The target was a bacterial DinB-like domain-containing protein, or possibly one domain of it. Its site was a largely helical surface of aromatic, aliphatic and histidine side chains, bordered by loops.

Target sequence: MESLFRAWKTSRMAYLKFFENYSLEQLNRIPDGFSNNLIWNIGHIIATQHKLIYIGSEVEGHIPEKIFNSYQSGTKPSAAVSQQEADLLKRLLLEQIEPTIRDFNNKKFVTYQQRTTGTGFHLTSITDAFEWNNFHEGLHLGYMMSIRKFIATKIPR

Starting minibinder, 64 residues: DESDEEERARFMQALLAFDDSDDDGSDNEFTRFVRRSRRKMERNGFTPESFARFLTELFERFDL

The two are predicted to dock like this:
Amino acid sequence: MESLFRAWKTSRMAYLKFFENYSLEQLNRIPDGFSNNLIWNIGHIIATQHKLIYIGSEVEGHIPEKIFNSYQSGTKPSAAVSQQEADLLKRLLLEQIEPTIRDFNNKKFVTYQQRTTGTGFHLTSITDAFEWNNFHEGLHLGYMMSIRKFIATKIPR
Amino acid sequence: DESDEEERARFMQALLAFDDSDDDGSDNEFTRFVRRSRRKMERNGFTPESFARFLTELFERFDL
């Protein structure tokens, strides 16, 4: 489990760099050929982590219901994300890690609702959920690296 | 540039390698879609545009 948690923290640090490197306008931009934007992908991996770890275990999680509903699977950007919501997403990126690890160490994840992902990965335990979550965050990071090729250059320091 | 194109190709190979770890011996719809898409891009190029189309379709089709 320690290596999975270390990889998860590394993933979230990579996501945070998009807030450092792009303006809110750039984060909201939907380039031609895409159906979403950088900031939606950031919200989406937060929503999906909640779905995989907390909803799948039937344990109450640590994100606002509004954030889950706005960014879960099947959603897309409808209005530009405000600076206030962007700041919340930035905080949530890292603030989920330690409470989630604590909940794991305190054995709060007793059962798991067995499911198969759209890609055929079988989730039968909380460990499977953490493994899939890391893979899913890697996939969306790759997608964001593709999106950024079609927006303006990074904001100069 | 050429290194970015190689990186996109490696991403697709990683998708195929990860999915094969499930090891029930059968081809699934995800694996078939990725292989088909890679073959198309090997012919037409791993351009930013073709890769963006691939990722957008992949994520929609497989509920990612």

The binder's first helix lay against target Trp132, Phe135 and Leu139, and its third against target Leu139, His140, Tyr143 and Phe150. All structures and effects on binding described here were computed, not measured in a laboratory. Each mutant was made from, and compared with, the reference, meaning the best design so far. Changed residues always belong to the binder.

## Mutant 1: F30L/L64F

Phe30, in helix 2, touched target Thr119. The terminal Leu64 nestled against target Thr119, Trp132 and Leu139, its backbone hydrogen-bonded to His44, His136 and His140. Predicted affinity was compromised. No reliable placement emerged, though phenylalanine may have crowded the terminal site.

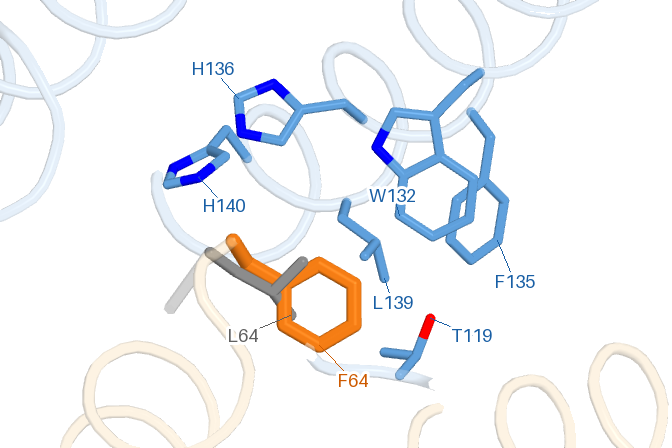
L64F, with the old side chain gray, the new orange, and target residues including Thr119, Trp132 and His136 blue. Here and below, any dashes link polar atoms that lie close in one sampled model; some don't hold up in repeat predictions, and the text doesn't count them.

## Mutant 2: F18Y/F59M

Phe18, in helix 1, met target Trp132 and Phe135; Phe59, in helix 3, met target Leu139, His140 and Tyr143. The changes left the modelled interaction about the same. Both replacements kept these partners, suggesting that neither position strictly required phenylalanine. Binder Phe30 and Leu58 gained packing, while Leu64 lost hydrogen bonds to target His44 and His140.

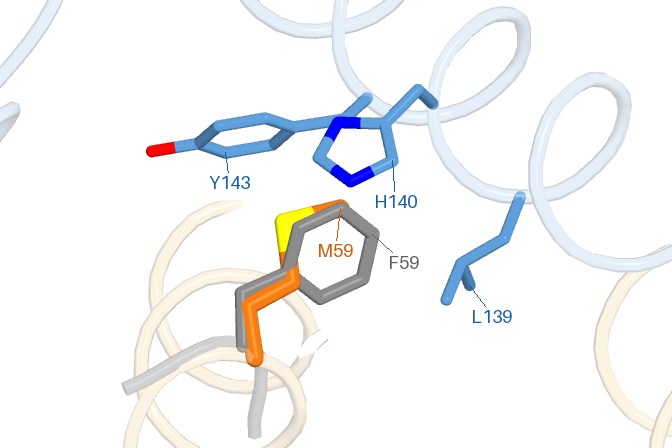
F59M beside target Leu139, His140 and Tyr143.

## Mutant 3: P48D/F59K

Charges replaced Pro48, which rested on target Phe150 from helix 3, and Phe59, beside target Leu139 and Tyr143. Predicted binding stayed roughly where it was. The complex was too uncertain to explain why, and neither change was kept.

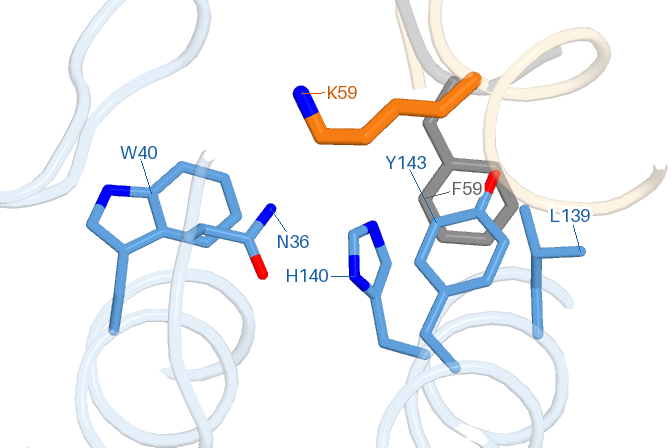
F59K among target Trp40, Leu139, His140 and Tyr143.

## Mutant 4: P48L/L64E

Pro48 touched target Phe150, and Leu64 lay against target Trp132 and Leu139. With these changes, the binder was expected to bind worse. Its position was unresolved, but a charged glutamate plausibly suited those nonpolar neighbours poorly.

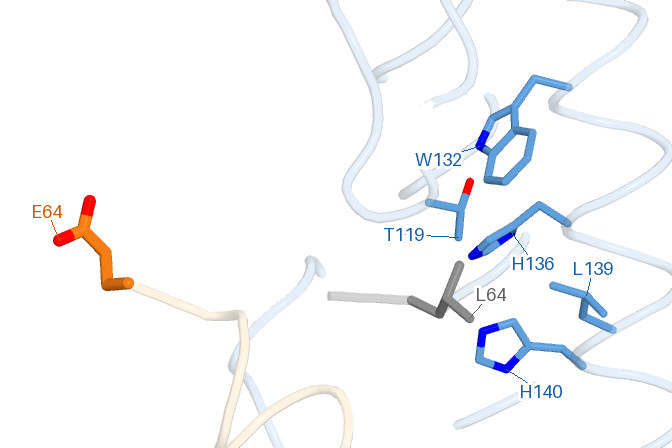
L64E, overlaid on the reference pose, near target Trp132 and Leu139.

## Mutant 5: F30H/P48H

Histidines replaced Phe30, next to target Thr119, and Pro48, next to target Phe150. The prediction was a probable impairment. No dependable contacts were available to implicate either change.

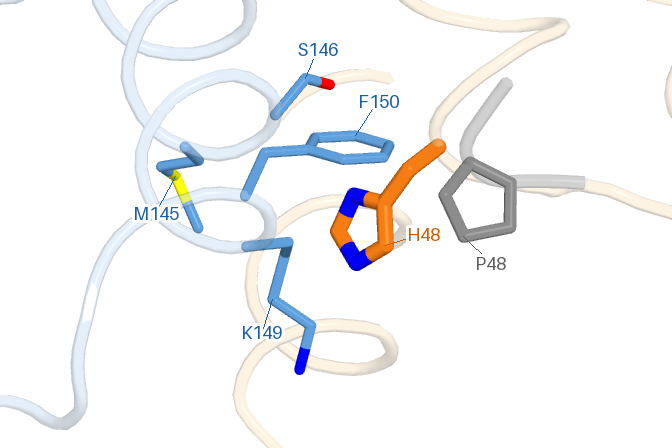
P48H near target Lys149 and Phe150.

## Mutant 6: D22Y/F62M

Loop residue Asp22 grazed target Gly120 and His122, while Phe62, in helix 3, covered target Gly118. Computed affinity fell. The geometry was uncertain, although a flat ring may have fitted against glycine better than methionine did.

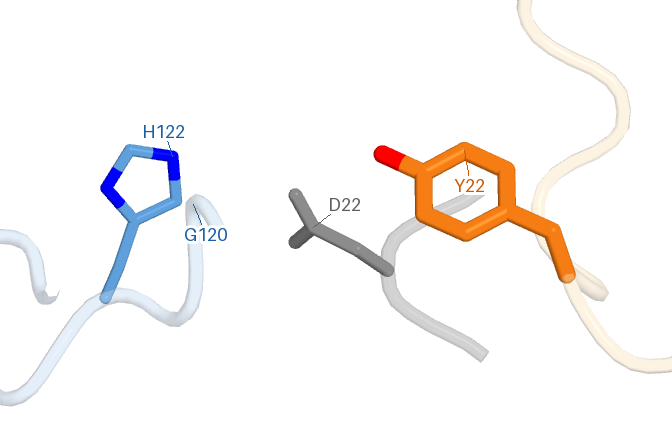
D22Y, superimposed on the reference pose, near target Gly120 and His122.

## Mutant 7: F11H/F18S

In helix 1, Phe11 contacted target Leu139, and Phe18 target Trp132 and Phe135. The pair weakened the predicted interaction. No clear binding mode remained; polar replacements probably eroded the helix's hydrophobic face.

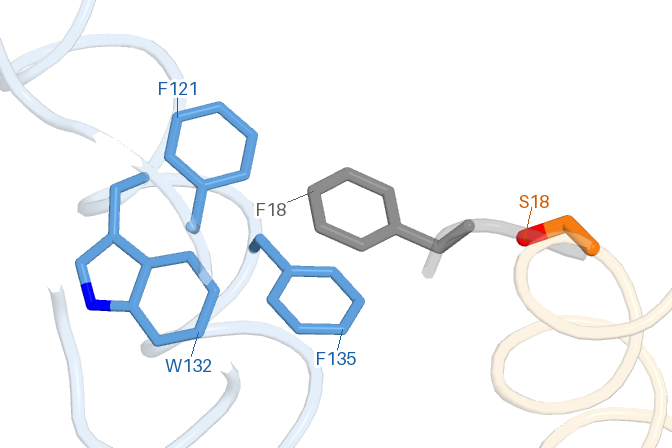
F18S, laid onto the reference pose, with target Phe121, Trp132 and Phe135.

## Mutant 8: L55A/L64M

Leu55, in helix 3, leaned on target Tyr143, and Leu64 sat beside target Trp132. Modelled binding got worse, without a trustworthy pose. Alanine may have been too short, or methionine a poorer terminal fit.

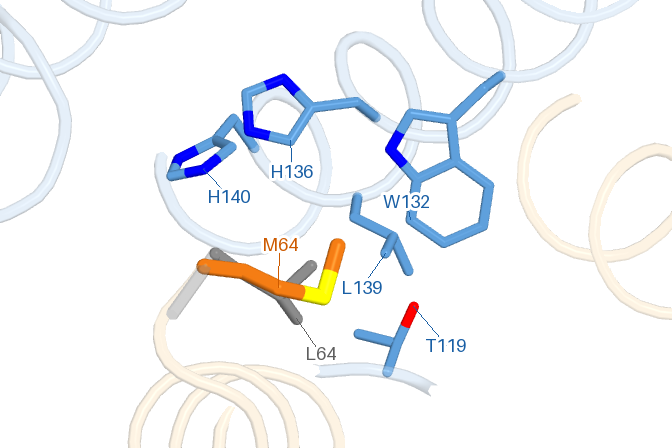
L64M among target Thr119, Trp132 and Leu139.

## Mutant 9: A52I/F62Y

In helix 3, Ala52 abutted target Phe34, and Phe62 target Gly118. The mutant was expected to bind less well. It could not be placed reliably, so crowding by the larger side chains remained a conjecture.

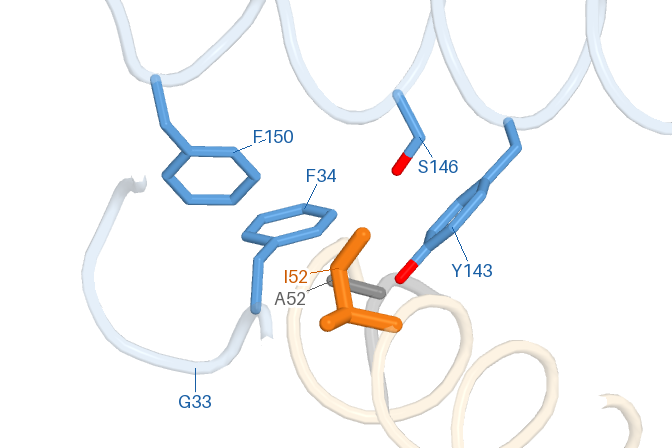
A52I, overlaid on the reference pose, near target Phe34, Tyr143 and Phe150.

## Mutant 10: D19E/P48Y

Asp19, in helix 1, brushed target Thr119, and Pro48 met target Phe150. Impairment was the predicted result. The structure was too doubtful to supply a reason.

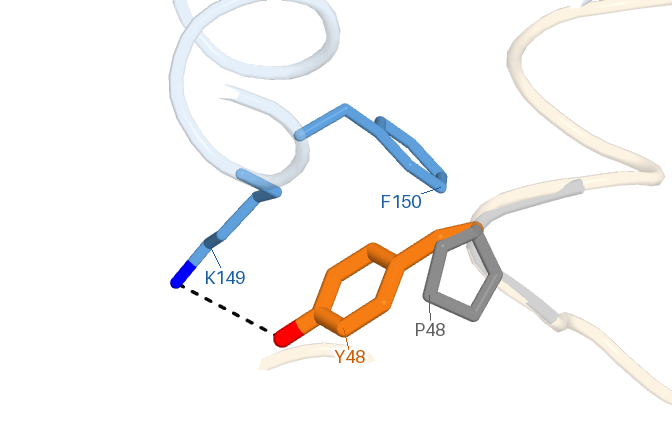
P48Y beside target Lys149 and Phe150.

## Mutant 11: F30D/D63N

Phe30 lay on target Thr119, while Asp63, in the tail, just reached target Ser73. Predicted affinity was reduced. New contacts were unresolved, but exchanging a ring for a short carboxylate may have cost nonpolar packing.

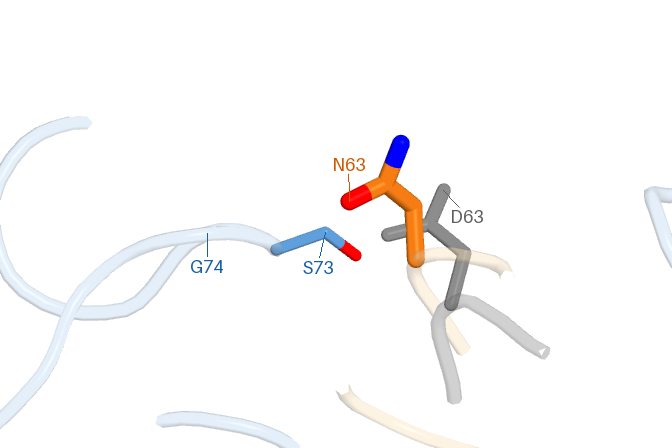
D63N near target Ser73 and Gly74.

## Mutant 12: L15K/F51I

Leu15, in helix 1, contacted target Leu139; Phe51, in helix 3, skimmed target Ser146. These changes weakened the computed interaction. No pose was convincing, though burying lysine's charge against leucine would likely have been costly.

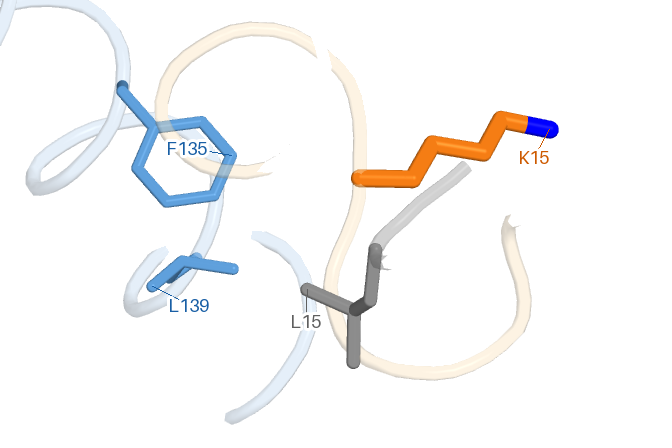
L15K, superimposed on the reference pose, facing target Phe135 and Leu139.

## Mutant 13: P48D/L55M

Pro48 rested on target Phe150, and Leu55 on target Tyr143. Predicted binding got far better, and this mutant became the reference.

Both replacements kept those partners, while Asp48 added target Lys149 and Met55 added target Gly142. Aspartate may have complemented the lysine's charge, and flexible methionine may have filled the space over the glycine, but neither change was tested alone. Elsewhere, binder Glu7 reached target Met145 and binder Phe30 reached target Phe135. Binder Glu49 and Phe62 lost packing, Thr56 lost its hydrogen bond, and Arg8 approached the like-charged target Lys149.

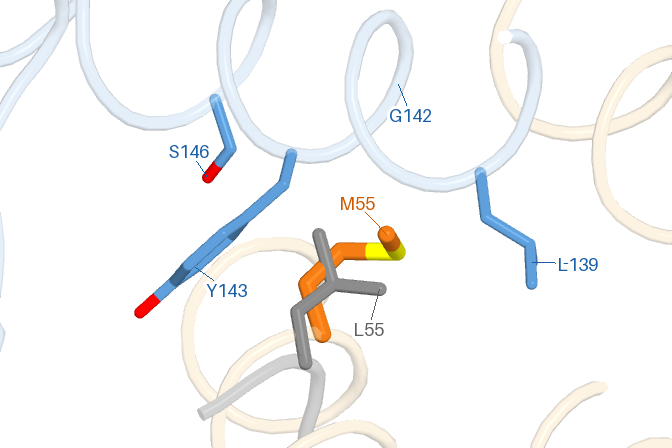
L55M with target Leu139, Gly142, Tyr143 and Ser146.

## Mutant 14: F30L/F59W

Phe30 now spanned target Thr119 and Phe135, while Phe59 met target Leu139, His140 and Tyr143. With these changes, the binder was expected to bind far worse. Its placement was uncertain. Tryptophan may have been too bulky, although F30L had also featured in an earlier loss.

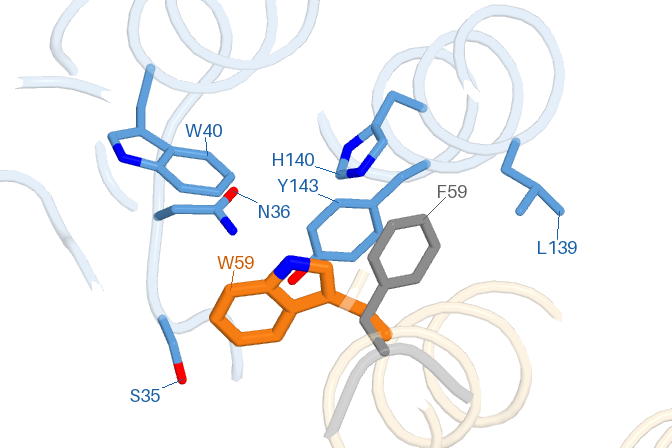
F59W among target Trp40, His140 and Tyr143.

## Mutant 15: D48Q/D63T

Asp48 adjoined target Lys149 and Phe150, and Asp63 now hydrogen-bonded to target Ser73. The prediction pointed to a large impairment, with no reliable pose. Removing the carboxylates may have sacrificed charge complementarity, the hydrogen bond, or both.

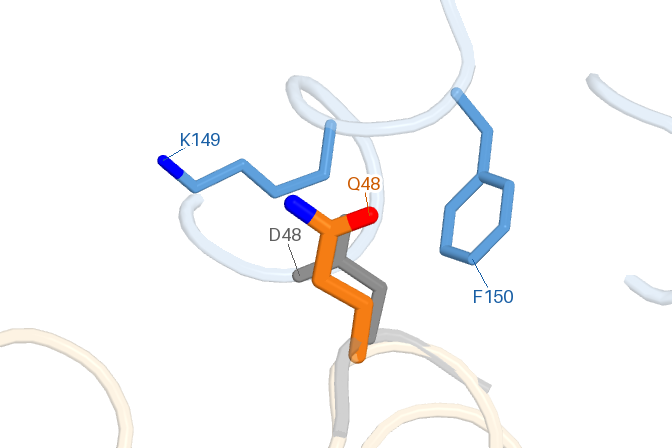
D48Q beside target Lys149 and Phe150.

## Mutant 16: F30N/T56V

Phe30 contacted target Thr119 and Phe135; Thr56, in helix 3, lightly touched target Gly33, Phe34 and Tyr143. Computed affinity was severely compromised. The interface was unresolved, but every mutant lacking Phe30 had fared worse, suggesting that its ring mattered.

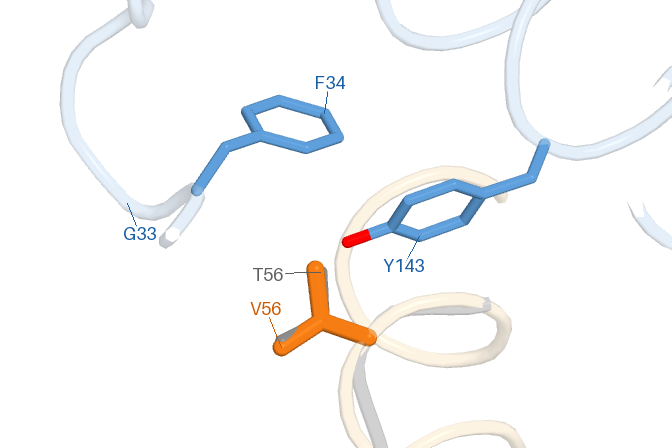
T56V near target Gly33, Phe34 and Tyr143.

## Mutant 17: R38Y/F59V

Arg38, in helix 2, had no persistent target contact, whereas Phe59 lay against target Leu139, His140 and Tyr143. The pair greatly strengthened the predicted interaction and was carried into the new reference.

Tyr38 likewise found no steady partner. Val59 kept target His140 and Tyr143, while binder Met55 shifted from target Gly142 to Leu139. Binder Asn28 gained a hydrogen bond to the backbone of target Thr119, and binder Glu49 regained target Phe150. The smaller valine may have let the helix settle more snugly, though Tyr38 could have contributed through the binder's fold.

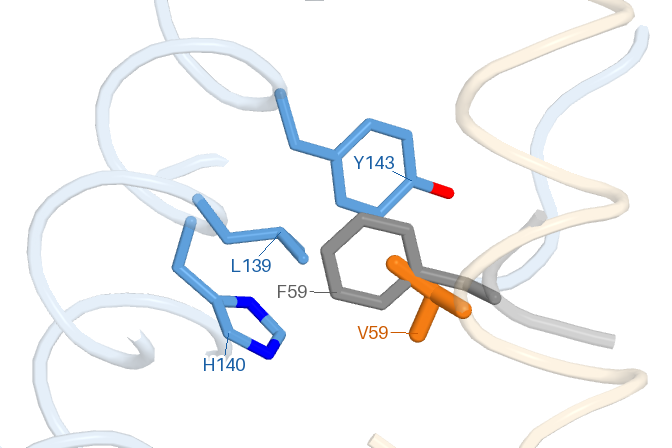
F59V beside target Leu139, His140 and Tyr143.

## Mutant 18: F18A/V59K

Phe18 sat among target Phe121, Trp132 and Phe135, and Val59 against target His140 and Tyr143. Modelled binding got far worse.

Ala18 retained only target Phe135, and Lys59 exchanged target His140 for Trp40. Binder Met55 and Leu58 both left target Leu139, and binder Glu49 left target Phe150. Vacating the aromatic cluster was a likely cost. Lysine had accompanied a neutral result earlier, but may here have undone packing that valine allowed.

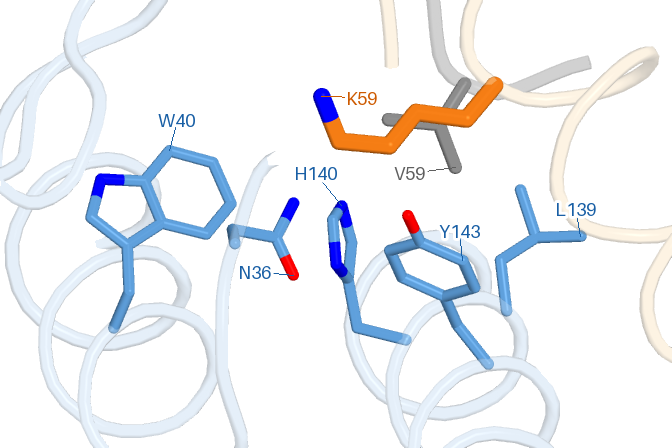
V59K among target Trp40, Leu139, His140 and Tyr143.

## Mutant 19: L15V/D24S

Leu15 touched target Phe135 and Leu139, while loop residue Asp24 had no lasting target contact. The prediction was essentially a draw, so the reference stood. Val15 kept only target Phe135, Ser24 grazed target His122, and binder Leu64 gained target Gly118. Small gains and losses may have cancelled.

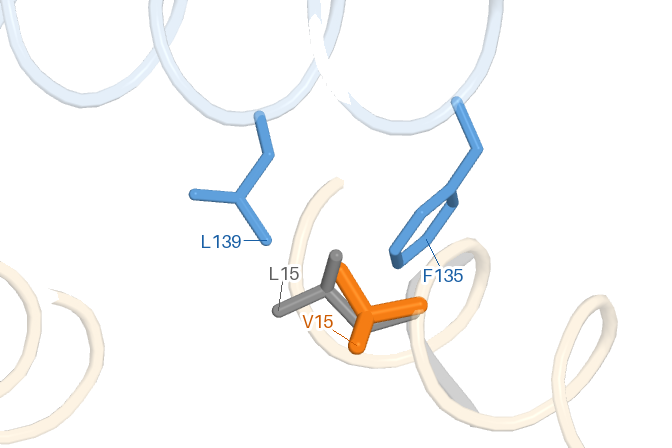
L15V facing target Phe135 and Leu139.

## The resulting design

Mutant 17 was the best overall, carrying R38Y/P48D/L55M/F59V. It was predicted to bind far better than the start, through a confidently modelled interface.

Final sequence: DESDEEERARFMQALLAFDDSDDDGSDNEFTRFVRRSYRKMERNGFTDESFARFMTELVERFDL

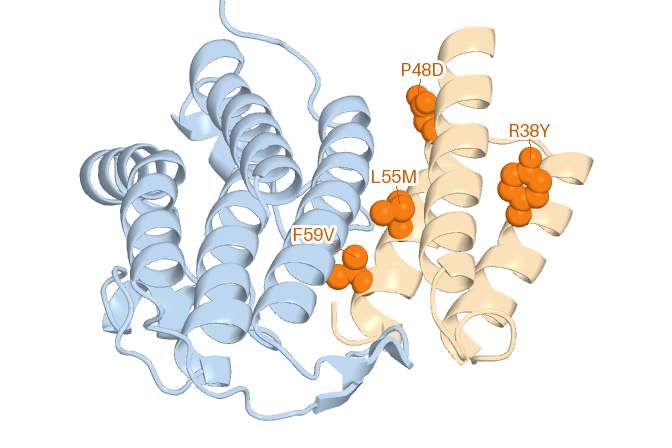
The whole final complex, with the target pale blue, the binder pale orange and side chains differing from the start as orange spheres.

The predictions favored a continuous hydrophobic face around target Leu139, formed by binder Phe11, Leu15, Met55, Leu58 and Leu64. Beside it, they favored an aromatic ring at binder position 18 for target Trp132 and Phe135, and phenylalanine at 30 for target Thr119. Along helix 3, the preferred combination was aspartate at 48 near target Lys149, small alanine at 52, flexible methionine at 55 and compact valine at 59.

Polar contacts completed the modelled interface. The backbone of binder Leu64 engaged target His44, His136 and His140, and binder Asp4 formed a salt bridge with target Lys149. Binder Asn28, Thr56 and Glu60 hydrogen-bonded to target Thr119, Tyr143 and Ser35, respectively.

The predictions disfavored replacing binder Phe30 or Leu64, removing the ring at 18, making 11 or 15 polar, and adding bulk at 48, 52 or 59. Because the changes came in pairs, each single-position preference remained an inference.